# Substitutions in an antibody Fv against a lactoylglutathione lyase family enzyme

An arginine stands in the middle of a highly charged loop, with a lysine and glycine before it and two acidic residues after. The loop belongs to the target, a catechol 2,3-dioxygenase-like lactoylglutathione lyase family enzyme from Pseudonocardiaceae.

Target sequence: MASGVRIELTAIDCPNPRELAEFYGRLLGWQLIKGREDFLALYDDDGVARLGFQRVQDYRPPTWPTGERPQMLHLDLRVDDLDAEHERTLACGAVVLGEVQGSSKKGWRVYADPAGHPFCLIAD

Starting Fv: VH: EVQLVESGGGLVQPGGSLRLSCAASGFTISSYDMHWVRQAPGKGLEWVASIYVSSGSTSYADSVKGRFTISADTSKNTAYLQMNSLRAEDTAVYYCAREIESTRYNHGLGADYWGQGTLVTVSS VL: DIQMTQSPSSLSASVGDRVTITCRASQSVLIFLAWYQQKPGKAPKLLIYSASKLASGVPSRFSGSRSGTDFTLTISSLQPEDFATYYCQQVATYVGTFGQGTKVEIK

In silico complex, binder last:
Amino acid sequence: MASGVRIELTAIDCPNPRELAEFYGRLLGWQLIKGREDFLALYDDDGVARLGFQRVQDYRPPTWPTGERPQMLHLDLRVDDLDAEHERTLACGAVVLGEVQGSSKKGWRVYADPAGHPFCLIAD
Amino acid sequence: EVQLVESGGGLVQPGGSLRLSCAASGFTISSYDMHWVRQAPGKGLEWVASIYVSSGSTSYADSVKGRFTISADTSKNTAYLQMNSLRAEDTAVYYCAREIESTRYNHGLGADYWGQGTLVTVSS
Amino acid sequence: DIQMTQSPSSLSASVGDRVTITCRASQSVLIFLAWYQQKPGKAPKLLIYSASKLASGVPSRFSGSRSGTDFTLTISSLQPEDFATYYCQQVATYVGTFGQGTKVEIK
């Protein structure tokens, strides 16, 4: 019997839900953001909520690559070519945290989102 | 049995004020979005205001911003609409309605229970 | 602001007819559209939410569909109790907006 439990969405803690939702909306090409001021969801083109953004009052961003608040969870976002997506990723509002590991078509690169969460673009 | 009962409507002069009440029974409003929707005589439906009762988050139609205030009292299981600076164009039947499945982000699907409406007449 | 253009504004039909009512959104609302039925002197009643899902207790002769920004409410075989005014509402934005309504009258 398959599990009766499924992932509903991933919620990301942040100081500004709208700002972060808009960043991922630009990055993923998803336009619909719905919710309340303190919790917004980003919807894919089929109308399914995929990411949530929860306001946290005492938000402190993770430190990178080490430090007081090391990374715990992060998104891996697939692309076809790391070099082809790099400038657009920065234009969406990401900050690069490192160089490509591997190659542009088979590797990864680490960025920070506007709330300081590290995330990866990956290609293979 | 879910019920919503509006009260507080009546005749008022332009520039006057009224307070509408929406008494809920058969459910607890604290975990729902509650809405006010109005209908001018012979006209269509117009959304007026909403509150997510658990957080107190509110929103208003542009036509009523700054003049109307939605609120809720969970101890009385009642939502309110305070209407100030009333104008002739505010003349309408005012309905209270409950949102389907109000959750932290899964809201705005439509209103499944409505009250009978209360008439507000603003006449010079 | 998202505008909902509903058509026709009224129609005449007979019991047993297939009735189709449309709403067009001025921009994408994905599936976030509801349909309501309202009879004279009564509050609206929810028929369809999420573009195509039947609300509880709604007869299966009612259906909803979406093509891009165009939404359709269909009554497959009109019954005497279906003579009413029908409204669409977009609920994709925090401020939901209604179409102007379609009155379905007996022929």

All structures were predictions, and effects on binding were computed from them, not measured. Binder residues carry H: (heavy chain) or L: (light chain) and are numbered sequentially along each chain; unprefixed residues are the target's. Each trial was compared with the incumbent, the best design so far.

## H:p.Tyr52Glu and H:p.Gly108Leu

Together, H:p.Tyr52Glu in CDR-H2 and H:p.Gly108Leu in CDR-H3 were predicted to be harmless but no improvement. Neither the starting Fv nor this variant docked convincingly, and the starting Fv remained the incumbent.

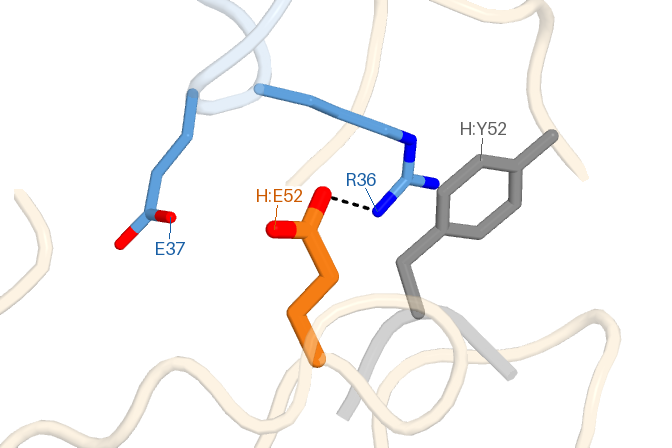
H:p.Tyr52Glu with Arg36 and Glu37, showing the old side chain in gray, the new in orange and target residues in blue. Throughout, dashed lines are the polar contacts of just the one model drawn; only those that persist from model to model count as bonds in the text.

## H:p.Tyr52Arg

H:p.Tyr52Arg was inferior by the score and was dropped. With the docking still uncertain, no contact could explain why.

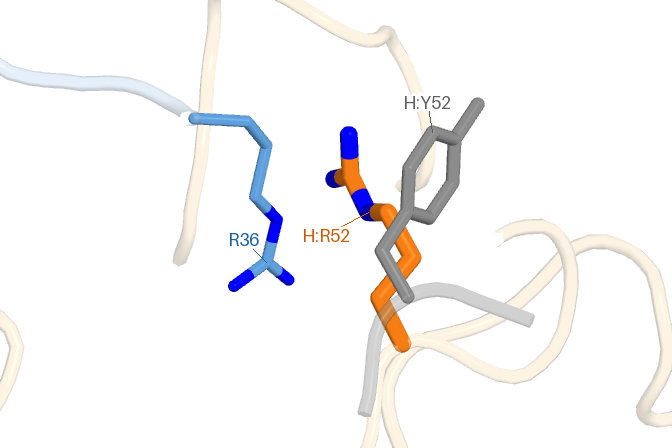
H:p.Tyr52Arg with Arg36.

## H:p.Tyr105Val and H:p.Gly108Pro

The CDR-H3 pair H:p.Tyr105Val and H:p.Gly108Pro was expected to enhance affinity and gave a new incumbent. A credible pose emerged, with H:Val105 against Leu9 and the backbone of H:Pro108 hydrogen-bonded to Lys34. Proline may have stiffened the loop, but the credit could not be divided between the substitutions.

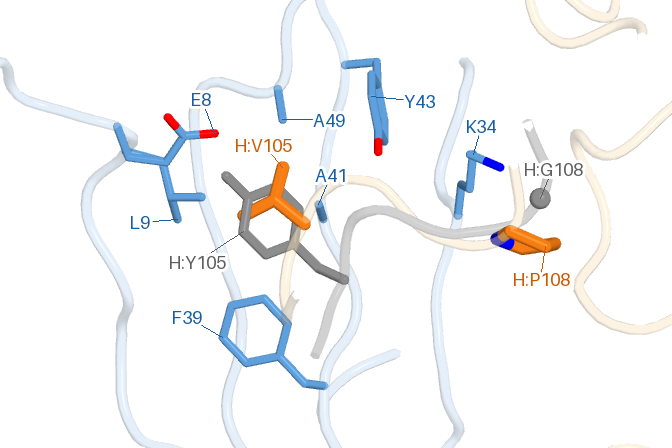
H:p.Tyr105Val and H:p.Gly108Pro with target residues including Leu9, Lys34 and Phe39.

## H:p.Glu101Tyr

H:p.Glu101Tyr, also in CDR-H3, was predicted to be helpful and was carried forward. The glutamate had found no lasting partner, whereas the tyrosine lay against Arg36, as aromatic rings often do with arginine.

The pose shifted too. H:Glu99 gained a salt bridge to Lys34, and H:Asn106 reached Arg36 and hydrogen-bonded to the Phe39 backbone. In exchange, H:Thr103 lost its backbone bond to Arg36, and H:His107 let go of Lys34 and Arg36.

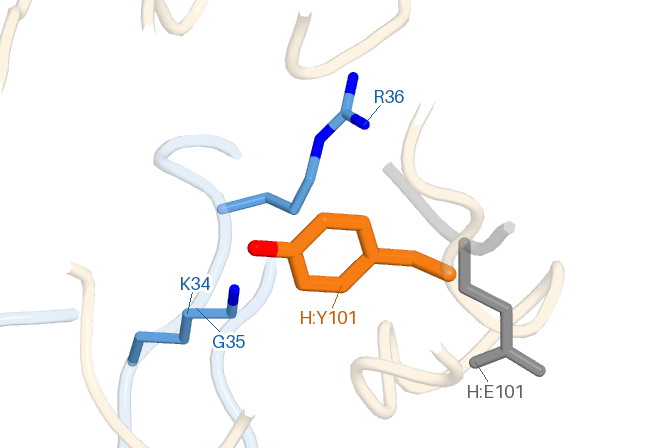
H:p.Glu101Tyr with Lys34, Gly35 and Arg36, the old binder superposed on the new pose.

## H:p.Arg104Ile

By the score, H:p.Arg104Ile was inferior, and it was discarded. The CDR-H3 arginine had rested on Phe39 and hydrogen-bonded to Gln54, both strand residues. Isoleucine, shorter and nonpolar, held neither. The H:Val105–Leu9 contact and the hydrogen bonds from H:Asn106 to Phe39 and L:Tyr94 to Arg18 also disappeared, suggesting that the arginine steadied the wider interface.

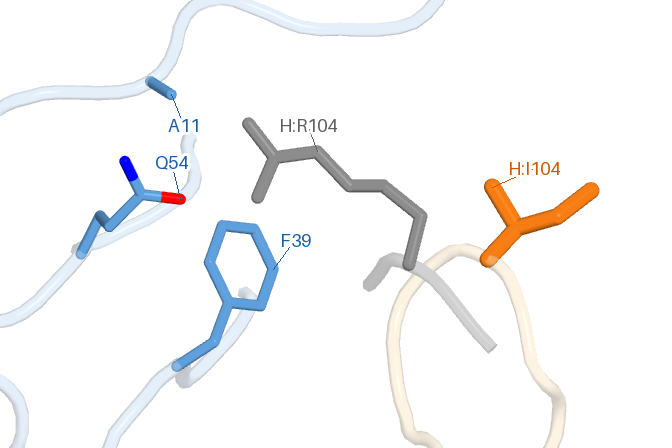
H:p.Arg104Ile with Ala11, Phe39 and Gln54.

## L:p.Leu30Pro

L:p.Leu30Pro in CDR-L1 was expected to reduce affinity sharply and was rejected. Leucine had nestled among Gln31, Tyr43, Asp45 and Gly47; with proline, the complex had no reliable pose. Lost reach and a constrained backbone were both plausible causes.

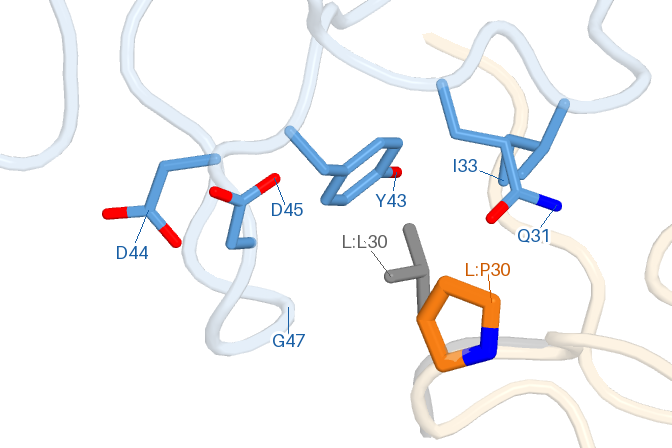
L:p.Leu30Pro superposed on the earlier pose, with Gln31, Tyr43, Asp45 and Gly47.

## L:p.Tyr94Trp

In CDR-L3, L:p.Tyr94Trp was predicted to be harmful, so tyrosine stayed. It had leaned on Lys34 while hydrogen-bonding to the helix residue Arg18 and the Gly35 backbone. Tryptophan touched Arg18, Lys34 and Leu40 but made neither bond. H:Arg104 also lost Phe39 and Gln54, and L:Ala92 lost Ile33. Extra surface apparently could not replace the hydroxyl.

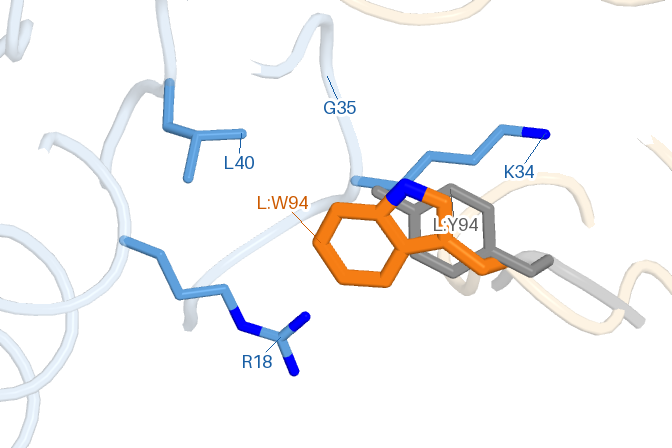
L:p.Tyr94Trp with Arg18, Lys34, Gly35 and Leu40.

## H:p.Tyr52Phe

H:p.Tyr52Phe scored as inferior and was not kept. Tyrosine had contacted Arg36 and Glu37, with a hydrogen bond to the arginine. Phenylalanine retained only the packing against Arg36, while H:Arg104 slipped off Phe39 and L:Ala92 off Ile33. Since only a hydroxyl was removed, polar contact seemed to matter here.

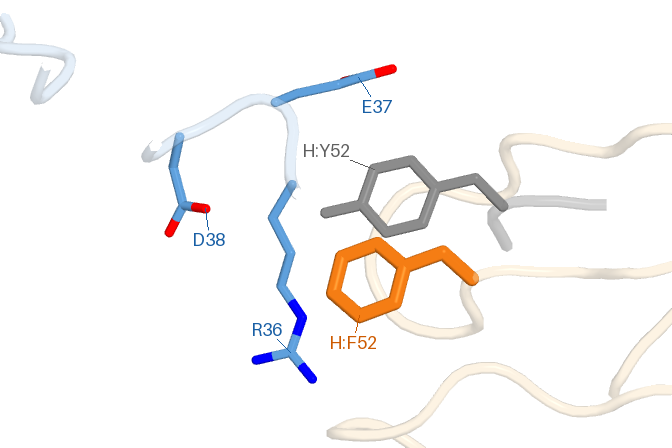
H:p.Tyr52Phe with Arg36, Glu37 and Asp38.

## H:p.Pro108Glu

H:p.Pro108Glu was predicted to be very harmful, and the incumbent stood. The proline ring had sat against Ile33 and Lys34, and with glutamate the docking became uncertain. A flexible, charged residue probably suited this greasy contact poorly, despite the nearby lysine.

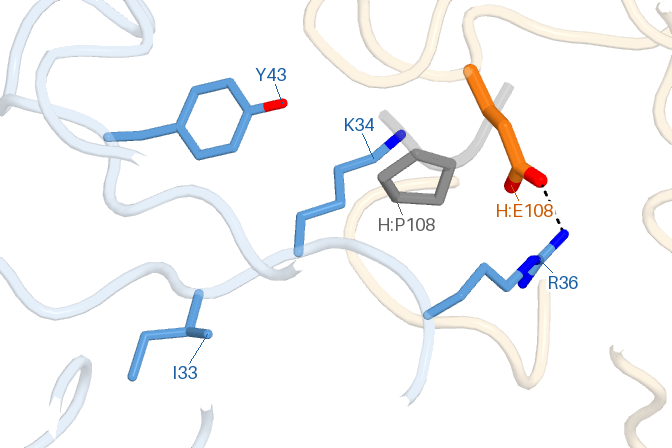
H:p.Pro108Glu with Ile33, Lys34, Arg36 and Tyr43.

## H:p.Tyr101Asp

A large drop in affinity was expected from H:p.Tyr101Asp, which was set aside. The ring on Arg36 was gone, and no dependable pose remained. Like the original glutamate, aspartate fared worse than tyrosine, implying that this position needed a broad face more than an opposite charge.

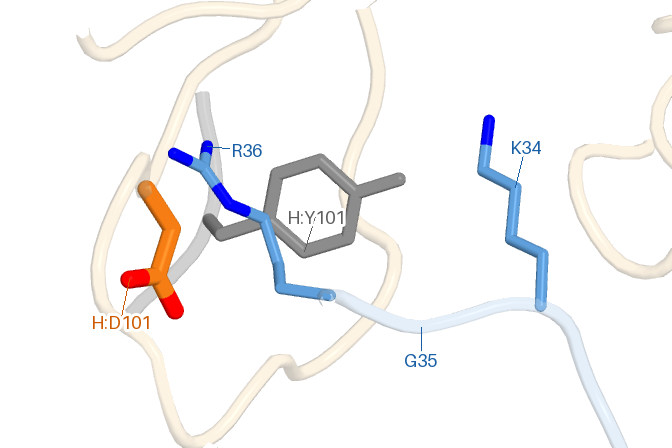
H:p.Tyr101Asp superposed on the earlier pose, with Lys34, Gly35 and Arg36.

## L:p.Phe32Leu

L:p.Phe32Leu was far inferior by the score and went no further. The CDR-L1 phenylalanine had covered Ile33 and Tyr43, whereas the leucine variant could not be placed with confidence. Hydrophobicity alone was seemingly insufficient without the ring's size and flatness.

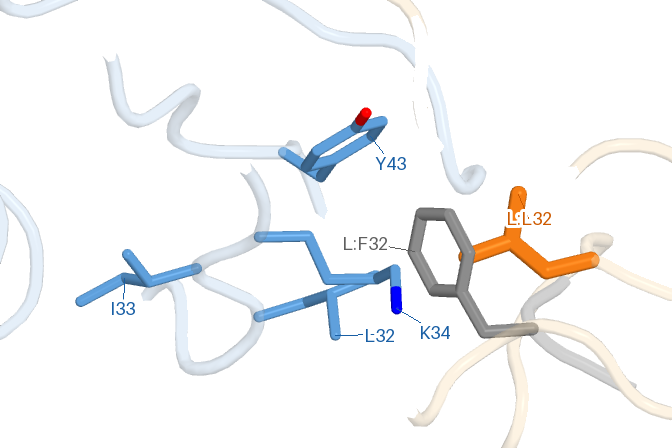
L:p.Phe32Leu with Leu32, Ile33, Lys34 and Tyr43.

## H:p.Tyr52Arg in the current incumbent

In this background, H:p.Tyr52Arg was expected to reduce affinity and was again dropped. Arginine traded the tyrosine's contacts with Arg36 and Glu37 for a hydrogen bond to the Gly35 backbone, and L:Tyr94 lost its bond to Arg18. Repulsion from Arg36 may have diverted the side chain.

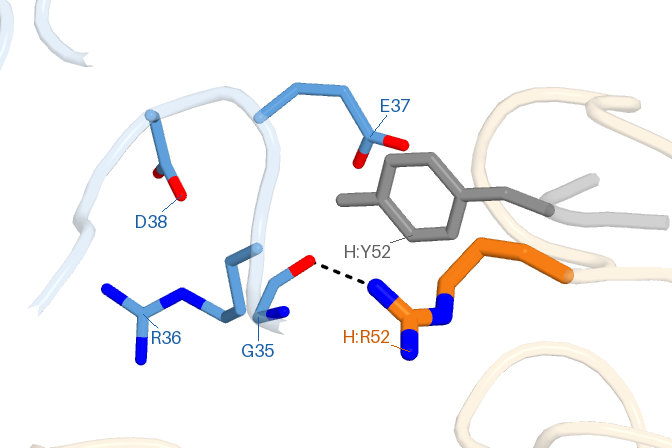
H:p.Tyr52Arg with Gly35, Arg36, Glu37 and Asp38.

## H:p.Tyr52His and L:p.Ala92Asn

Combined, H:p.Tyr52His and L:p.Ala92Asn were predicted to be severely harmful, and neither was kept. The variant had no trustworthy pose. Previously, H:Tyr52 had held Arg36 and Glu37, while L:Ala92 in CDR-L3 had touched Ile33 and formed a backbone-to-backbone hydrogen bond with Lys34. Either substitution could have been responsible.

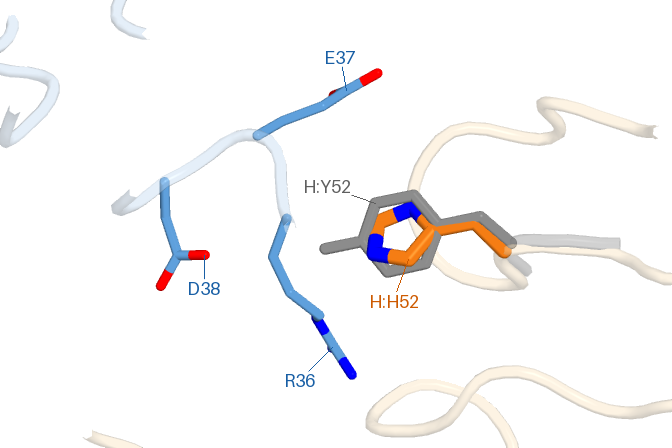
H:p.Tyr52His superposed on the earlier pose, with Arg36, Glu37 and Asp38.

## L:p.Val29Tyr and L:p.Ala92Phe

The pair L:p.Val29Tyr and L:p.Ala92Phe scored as greatly inferior and was abandoned. L:Val29 in CDR-L1 had only grazed Gln31, but L:Ala92 had lain close against Ile33 and the Lys34 backbone. With both rings added, the docking was unresolved. Crowding at L:92 would fit this and the preceding trial, although that position was never changed alone.

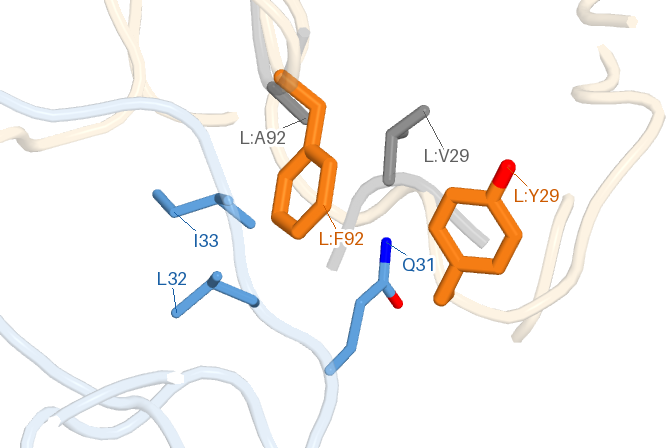
L:p.Ala92Phe and L:p.Val29Tyr superposed on the earlier pose, with Gln31, Leu32 and Ile33.

## H:p.Tyr52Glu

On its own, H:p.Tyr52Glu was superior by the score, and this variant became the incumbent. Glutamate kept the packing against Arg36 and Glu37 but exchanged the hydrogen bond to Arg36 for one to the Glu37 backbone. H:Ser55 also came into contact with Glu37. These gains apparently outweighed the closeness of two negative charges. The first trial had tested this substitution alongside H:p.Gly108Leu, before any clear pose existed.

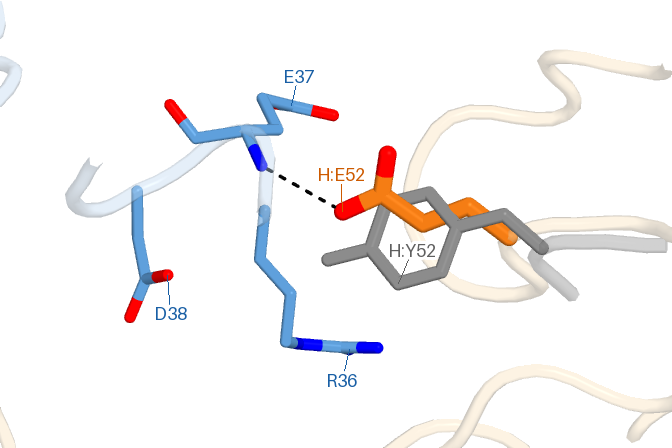
H:p.Tyr52Glu with Arg36, Glu37 and Asp38.

## H:p.Glu52Leu

H:p.Glu52Leu was expected to reduce affinity greatly, so glutamate was retained. Leucine removed the like-charge pairing but lost all contact with Glu37, including the backbone bond, and touched only Arg36. As with phenylalanine, nonpolar packing appeared insufficient.

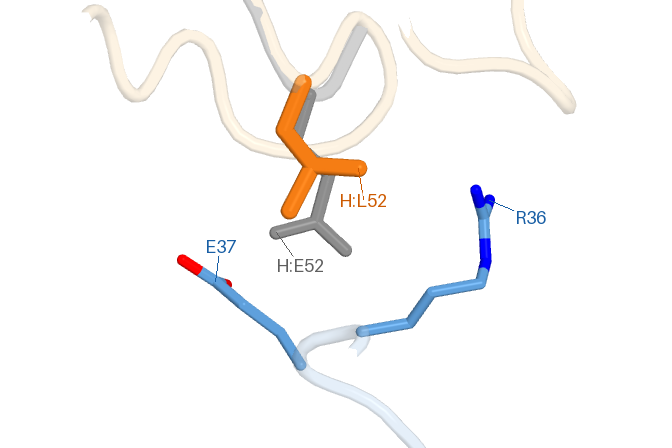
H:p.Glu52Leu with Arg36 and Glu37.

## The resulting design

The best design carried H:p.Tyr52Glu, H:p.Glu101Tyr, H:p.Tyr105Val and H:p.Gly108Pro. It was far superior to the starting Fv by the score, although its predicted interface was only moderately confident.

Final Fv: VH: EVQLVESGGGLVQPGGSLRLSCAASGFTISSYDMHWVRQAPGKGLEWVASIEVSSGSTSYADSVKGRFTISADTSKNTAYLQMNSLRAEDTAVYYCAREIYSTRVNHPLGADYWGQGTLVTVSS VL: DIQMTQSPSSLSASVGDRVTITCRASQSVLIFLAWYQQKPGKAPKLLIYSASKLASGVPSRFSGSRSGTDFTLTISSLQPEDFATYYCQQVATYVGTFGQGTKVEIK

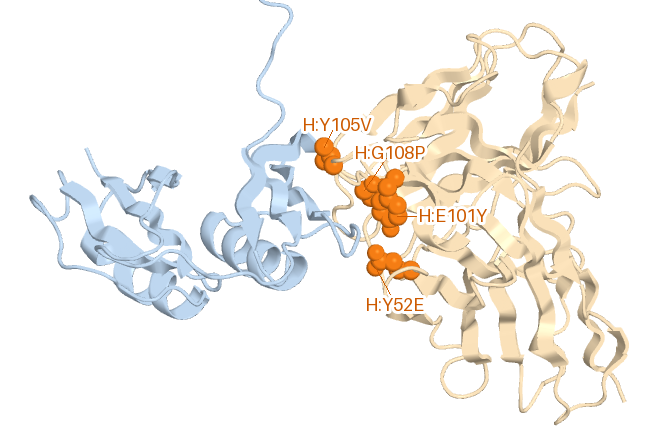
The final complex, with the target in pale blue, the binder in pale orange and side chains differing from the start as orange spheres.

## What this target wants from a binder

The predictions favored a binder that gripped the loop from Ile33 to Glu37. H:Asp33 and H:Glu99 formed salt bridges with Arg36 and Lys34, respectively, while H:101 did best with an aromatic ring along Lys34, Gly35 and Arg36. H:52 preferred a hydrogen-bonding side chain that also reached Glu37, with glutamate ahead of tyrosine.

Around Ile33 and Tyr43, the models favored shaped nonpolar residues: L:Leu30, L:Phe32 and H:Pro108. At the flanks they favored side chains that both packed and hydrogen-bonded, namely H:Arg104 toward Phe39 and Gln54, and L:Tyr94 toward Arg18 and the loop. H:Val105 covered Leu9, though its own contribution was never isolated.

The predictions argued against acids at H:101 and H:108, arginine or nonpolar residues at H:52, proline at L:30, leucine at L:32, and giving up the hydrogen bonds of H:104 or L:94. More tentatively, they favored keeping L:92 small.